# Tuning a helical minibinder to a Spy/CpxP family chaperone

How should a small protein cover a surface that is both oily and polar? The target, a Spy/CpxP family protein refolding chaperone from an unclassified Cupriavidus (possibly one domain of it), posed this problem. Its mostly helical site mixed flexible methionines and aromatic rings with arginines, histidines and glutamines, so shape, charge and hydrogen bonding all had to be reconciled.

Target sequence: MGPDMMGGGMGPGMMGGYGEGHGMGMGAQHWARIPGMNLSDEQRAKINRIADDTRKAHCTTVGAMMDQQARLRDLYGAQKPDEAAIDDTYKTIGKLRSQMYDSTVDAHKRMEAVLTKEQQDVLHRYWR

Starting binder, 90 residues in three helices: SEKKKRFIRWMKQVIKDFKDMAPVIPSFEIFFALLSGDPESALRKISEKKSIIDGLEDLLEDFERTDASIDETQAKVDRLAARWAEVLAS

Folding the sequences together gives this model.
């Protein structure tokens, strides 16, 4: 629980800013005391599968980003800078970052769709 | 010294890339924890990611202040980056 600033506005009022020294800790402490949903066995299986798919997508995207970071290192180490290749690498890293955001948004939508209306109402008290 | 300057620029970019993703990944893990009722797993993953970023920043500071080897520092950066991928997979 460090006092570091971290972005926290993924839902309305759910997370504090990370940069307020300890933002992640503050937001995490609030939601960490909230009991989970009463998921049926079927709902839990569907949500766990979505989570597994999402973690796999995140891992693949980070792996690709790390490959681009290695390419960037090699380009910086060359005797003569290849500015076009460096620019292409930055553009690819940006696309991978967007892909990460898209995967996360998709996971939120898919998991929420598994819930009943009543469960969604409970969730939205803590996540907007 | 030009190689050192370029390596520093590269390290700063690595740190920026992980920081730019930091809000997104905790959002997913916290959302999942709300549904599943397992906040301790999410808190641990969030803490581990912050520790990795802090470690990268410490490596950069140390590299800037010393005659640390580029190759040895690169290996440490690679290990911290690999830990990030492991946290995502867990």

Every structure here was computed, and every verdict on binding came from a prediction about the interface, not from a measurement. At each step, a script made substitutions in the incumbent, the best design so far, and the variant was compared with it.

## Step 1: Position 33

A to M at position 33, in helix 1, was predicted to be damaging. The longer side chain met only target W31, as alanine had. The pose shifted, and the salt bridge from binder E29 to target R55 disappeared, along with contacts made by binder S27 and L34. The extra bulk may have displaced the helix. Alanine stayed.

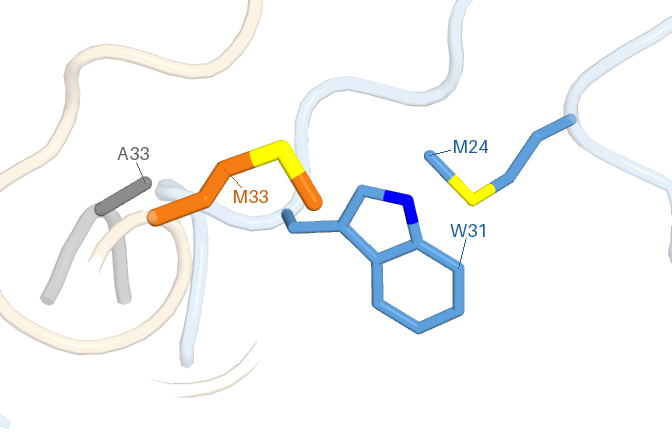
A to M at position 33 near target M24 and W31, with the old side chain gray, the new one orange and target residues blue. The close-ups each come from a single predicted structure, whose polar contacts are dashed; the text goes by what most predictions agree on, which may be fewer bonds.

## Step 2: Positions 31 and 50

F to V at position 31 and K to Q at position 50 together came out far behind in the prediction. The variant could not be placed reliably on the target. Binder F31, in helix 1, had nestled among target H108, M111, L123 and W127, whereas K50, in helix 2, had no lasting partner. Losing the ring was the likelier cause, though the pairing left that unproven. Both were discarded.

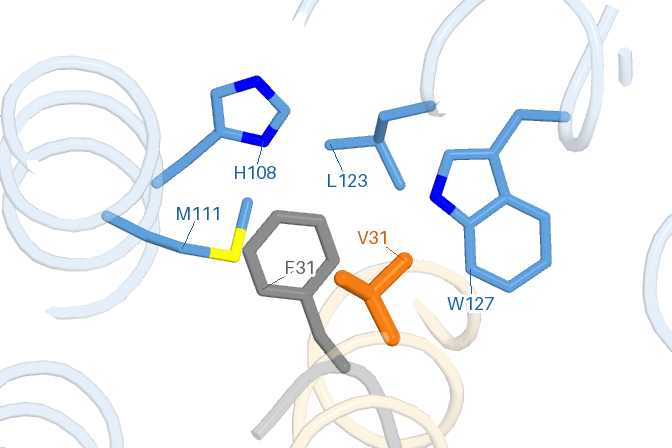
F to V at position 31, with target H108, M111, L123 and W127.

## Step 3: Position 39

P to L at position 39, in helix 2, outperformed the incumbent in silico. Proline had touched target A32; leucine instead lay against target W31, whose broad ring suits a nonpolar partner. Binder M21 also gained target L96 and R97 while giving up V62. The tryptophan contact plausibly helped, and leucine was carried forward.

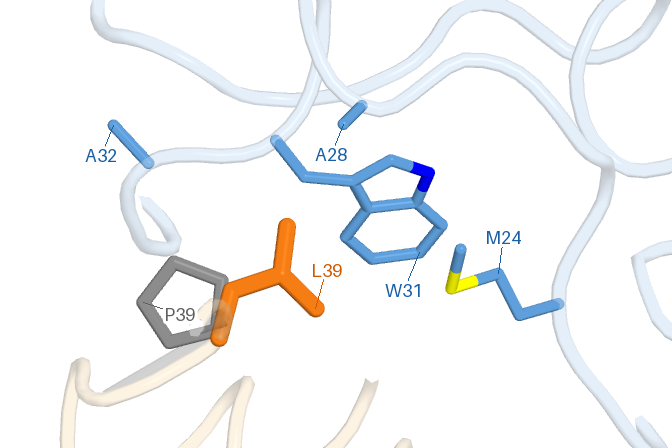
P to L at position 39, with target A28, W31 and A32.

## Step 4: Position 31

F to M at position 31 was predicted to be severely damaging. Methionine still reached target H108, M111 and W127, but neither it nor binder L35 touched target L123. A flexible chain may fill this pocket less fully than a flat ring, although that small change hardly explained so large a drop. Phenylalanine remained.

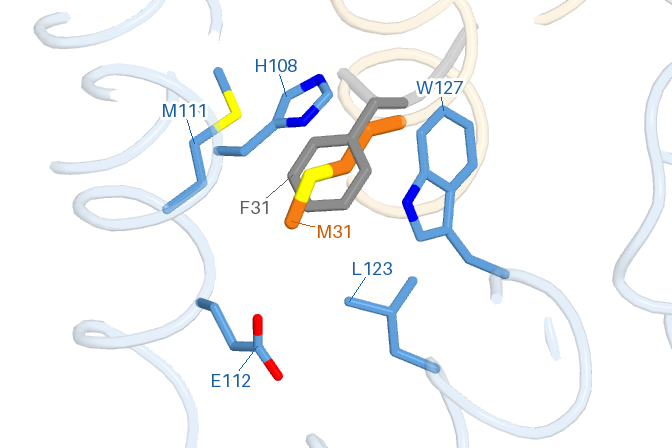
F to M at position 31, with target H108, M111, L123 and W127.

## Step 5: Positions 24 and 39

V to I at position 24 and L to M at position 39 came out ahead in the prediction. In helix 1, binder I24 kept valine's partners, target M100, Y101 and T104, while binder M39 stayed on target W31. Binder L34 gained target Y126. A snugger nonpolar fit was plausible, but neither substitution could be credited alone. Both entered the incumbent.

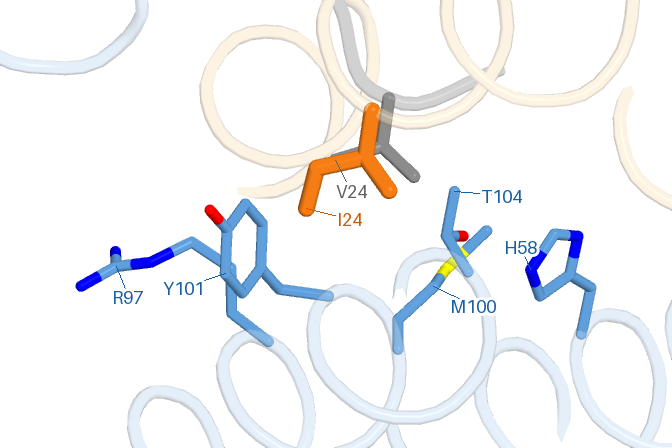
V to I at position 24, with target M100, Y101 and T104.

## Step 6: Position 31

F to M at position 31, applied to the updated incumbent, was predicted to be tolerated, with no clear gain. Methionine again missed target L123, this time also touching target E112. The contacts did not explain why the result differed from step 4; the cost of a substitution may depend on the surrounding sequence. Phenylalanine was retained.

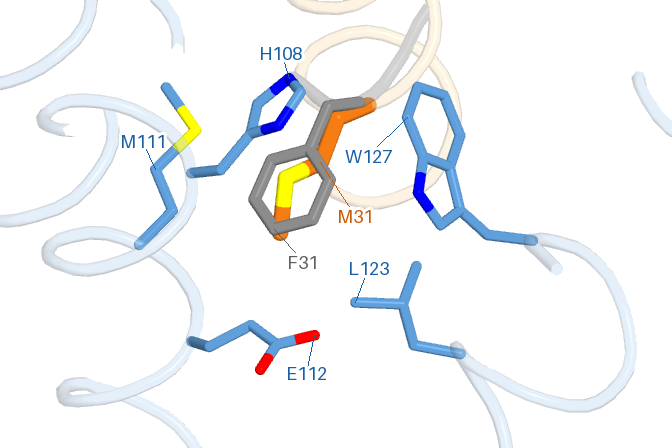
F to M at position 31, with target H108, M111, E112 and W127.

## Step 7: Positions 10 and 32

W to D at position 10 and F to E at position 32, both in helix 1, underperformed drastically in silico. No dependable binding arrangement emerged. Binder W10 had spread over target Q69, L72, R73 and Y76 and hydrogen-bonded to the Q69 backbone; binder F32 had covered target I47, A51 and M111. Burying carboxylates in place of rings probably cost too much, though their shares were unknown. Neither was kept.

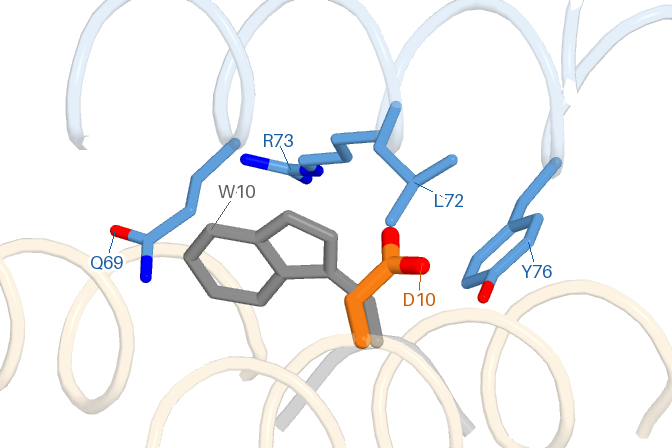
W to D at position 10, laid onto the earlier design's pose, with target Q69, L72, R73 and Y76.

## Step 8: Position 28

F to H at position 28, in helix 1, was predicted to be advantageous. Histidine kept target T54 and H58, gave up A51, R55, A107 and M111, and reached T104 and H108, hydrogen-bonding to the latter. A ring with polar atoms may suit these threonines and histidines better than a purely hydrocarbon one. The variant became the incumbent despite losing the salt bridge from binder E29 to target R55.

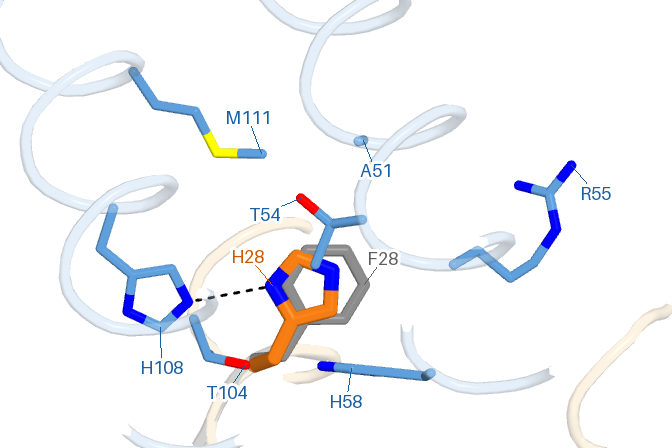
F to H at position 28, with target T54, H58, T104 and H108.

## Step 9: Positions 18 and 90

F to I at position 18 and S to L at position 90 fell far behind in the prediction. The model found no trustworthy placement. Binder F18, in helix 1, had rested against target M65 and M66, a favorable pairing of ring and sulfur, while the terminal S90 only grazed target R55. That made position 18 the stronger suspect, without isolating it. Both were dropped.

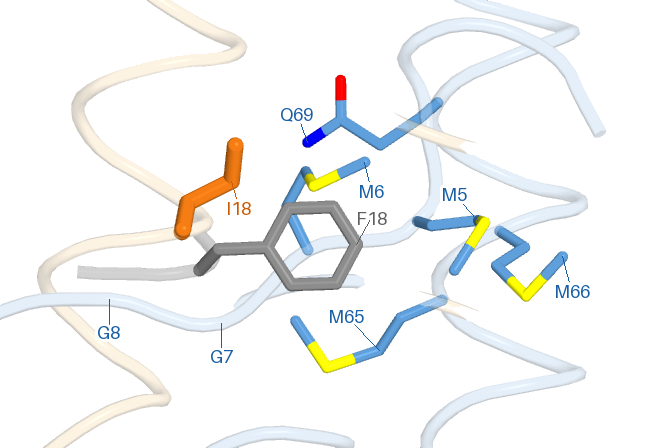
F to I at position 18, with target M65, M66 and Q69.

## Step 10: Position 26

P to G at position 26, within helix 1, outperformed the incumbent in silico and was adopted. Proline had touched target Y18, whereas glycine had no regular partner. Binder M21 gained target L96 and binder I24 gained target R97, while binder D20 traded its salt bridge with R97 for a backbone hydrogen bond. Binder H28 lost its bond to target H108, so that bond appeared dispensable. Removing proline's constraint may have let the helix settle better.

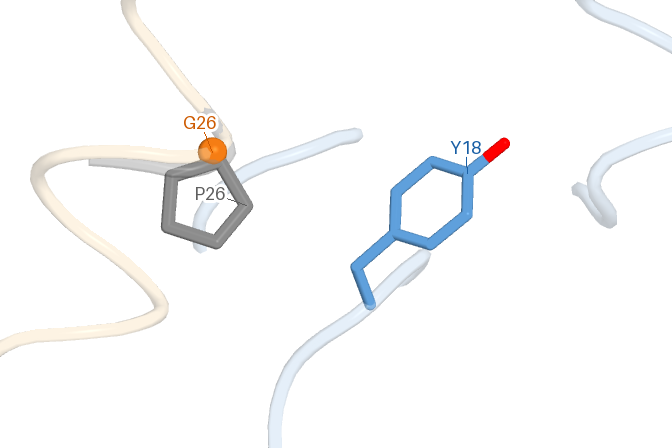
P to G at position 26, with target Y18.

## Step 11: Position 81

A to R at position 81, in helix 3, came out level in the prediction. Alanine had merely brushed target M66. Arginine lay along it and hydrogen-bonded to its backbone and to target Q69, but also approached the positive target R73. Repulsion may have offset the new bonds, and alanine stayed.

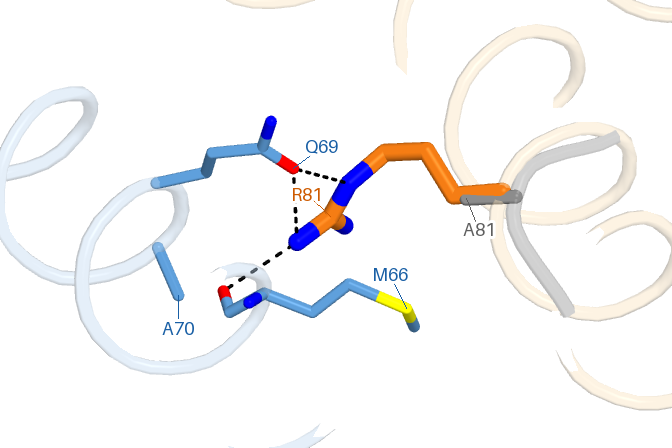
A to R at position 81, with target M66 and Q69.

## Step 12: Position 27

S to M at position 27, in helix 1, was predicted to be neutral and was not adopted. Serine had touched target M14 and hydrogen-bonded to the backbone of target M10. Methionine instead reached target M15, Y101, T104, H108 and W127. The broader coverage perhaps only compensated for the lost serine interactions.

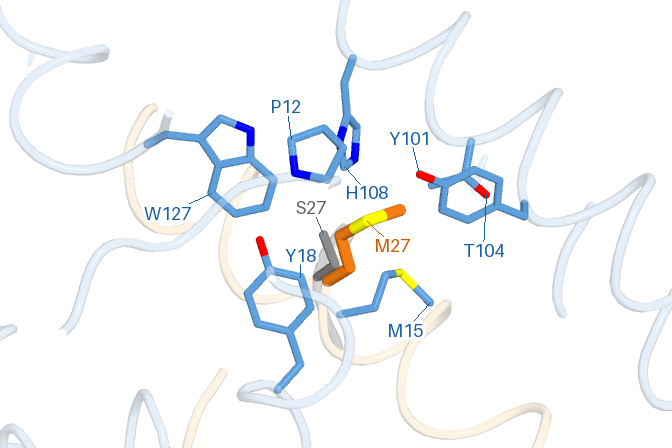
S to M at position 27, with target M15, Y101, T104, H108 and W127.

## Step 13: Positions 9 and 23

R to Y at position 9 and P to T at position 23, both in helix 1, matched the incumbent in silico. Tyrosine stayed against target Y76 without arginine's hydrogen bond. Threonine exchanged proline's contact with target M14 for a bond to the backbone of target Y18. The changes may have cancelled or both been minor; neither was kept.

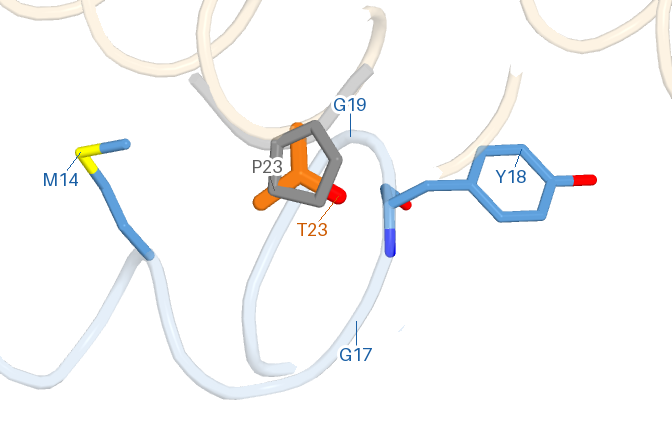
P to T at position 23, with target M14 and Y18.

## Step 14: Position 6

R to K at position 6, early in helix 1, was predicted to be tolerated. Arginine had hydrogen-bonded to the backbones of target Y76 and A78, which the shorter lysine scarcely reached. Such peripheral bonds probably added little, since water can replace them. With nothing gained, arginine remained.

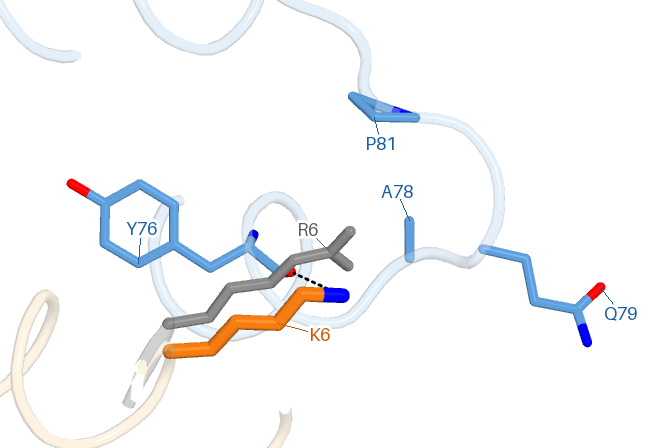
R to K at position 6, with target Y76 and A78.

## Step 15: Position 25

I to V at position 25, in helix 1, came out neither ahead nor behind in the prediction. Isoleucine had pressed against target H58 and M100; valine, one carbon smaller, only skimmed them. A tight fit here seemed unnecessary, but the incumbent kept isoleucine.

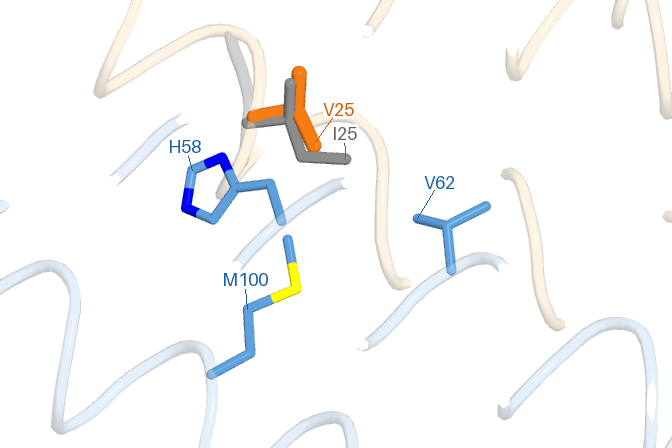
I to V at position 25, with target H58 and M100.

## Step 16: Position 28

H to Y at position 28 performed on a par with the incumbent in silico. Tyrosine kept target T54 and H58, left A51, and extended to T104, A107 and M111. Like histidine, it combines a ring with a polar group, which may have mattered more than size. Histidine was retained.

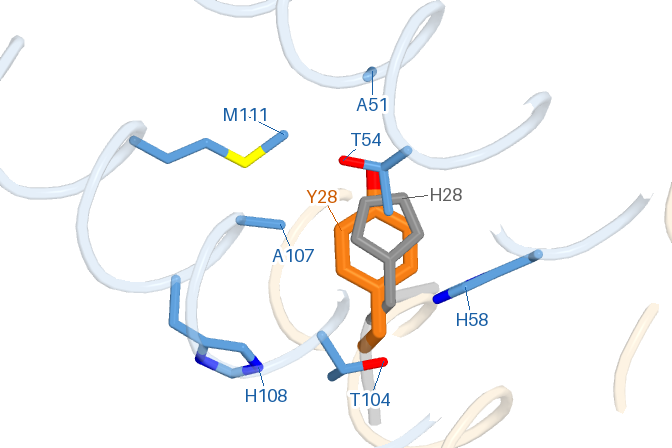
H to Y at position 28, with target T54, H58, T104, A107 and M111.

## Step 17: Position 88

L to V at position 88, late in helix 3, was predicted to make little difference. Valine held target H58 and C59 but lost V62, which binder M21 picked up. That redistribution may have covered the loss. Leucine stayed.

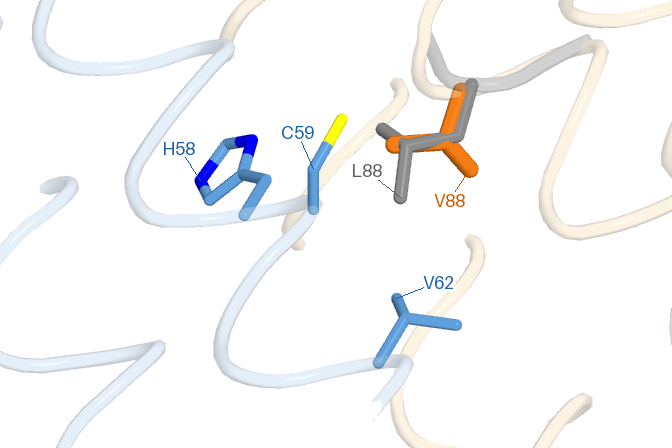
L to V at position 88, with target H58, C59 and V62.

## Step 18: Position 20

D to S at position 20, in helix 1, drew even in the prediction. Both residues made a backbone hydrogen bond with target R97, an interaction that needs no acidic side chain. The negative charge therefore seemed to contribute little, though aspartate remained in the incumbent.

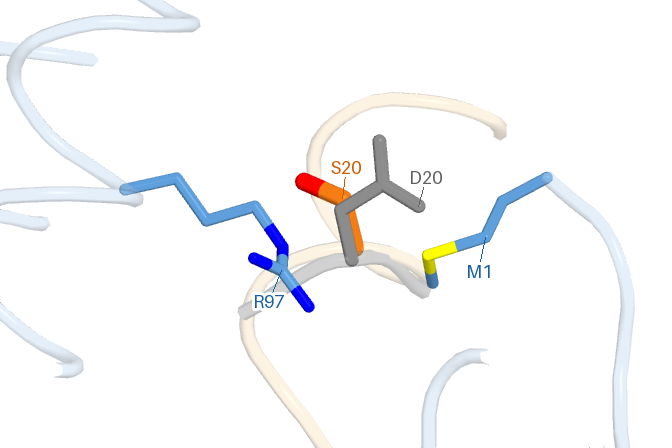
D to S at position 20, with target R97.

## Step 19: Positions 9 and 10

R to I at position 9 and W to F at position 10 were predicted to be tolerated, without improvement. Isoleucine touched target Y76 but could not hydrogen-bond to it. Phenylalanine kept target L72 and R73, losing Y76 and the bond to the Q69 backbone. Nonpolar coverage may have been enough here. Neither was carried forward.

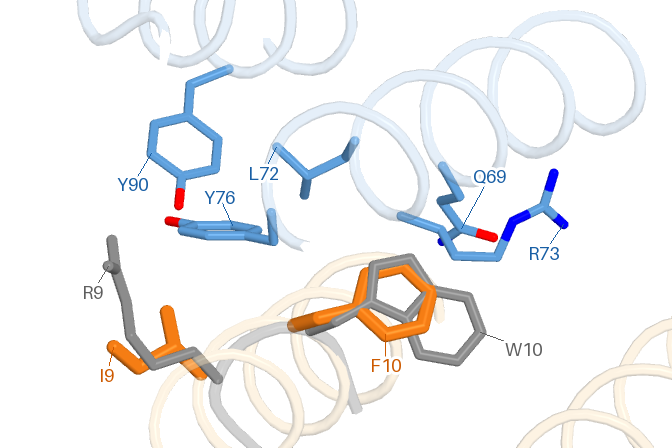
W to F at position 10 and R to I at position 9, with target Q69, L72, R73 and Y76.

## The resulting design

The best design was the incumbent from step 10, carrying V to I at position 24, P to G at position 26, F to H at position 28 and P to M (by way of L) at position 39. It came out far ahead of the start in the prediction, with a confidently modelled interface.

Final sequence: SEKKKRFIRWMKQVIKDFKDMAPIIGSHEIFFALLSGDMESALRKISEKKSIIDGLEDLLEDFERTDASIDETQAKVDRLAARWAEVLAS

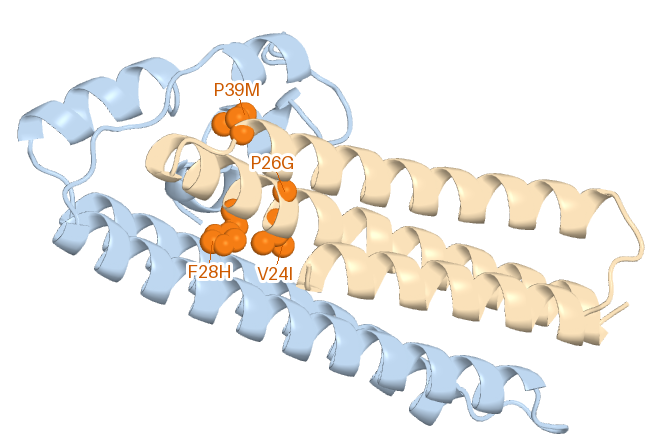
The final complex, with the target pale blue, the binder pale orange and side chains that differ from the start as orange spheres.

## What this target wants from a binder

The predictions favored a long first helix presenting a largely nonpolar face. Binder W10, F18, F31 and F32 supplied rings for the target patches around L72, M65, W127 and I47 respectively. Binder M21 and I24 covered target M100, while binder L34 and L35 closed around target L123. Phenylalanine was the safest choice at position 31, where methionine held up in only one background, and it could stand in for tryptophan at position 10.

The models also favored a polar ring, histidine or tyrosine, at position 28 beside target T54 and H58; leucine or methionine at position 39 against target W31; glycine over proline at position 26; and alanine over methionine at position 33.

The substitutions to avoid were those that replaced the rings at positions 10, 18, 31 and 32 with acidic or small branched side chains, although all of these were tested in pairs. Adding or removing peripheral hydrogen bonds changed predicted binding little, so the predictions favored securing the nonpolar fit first.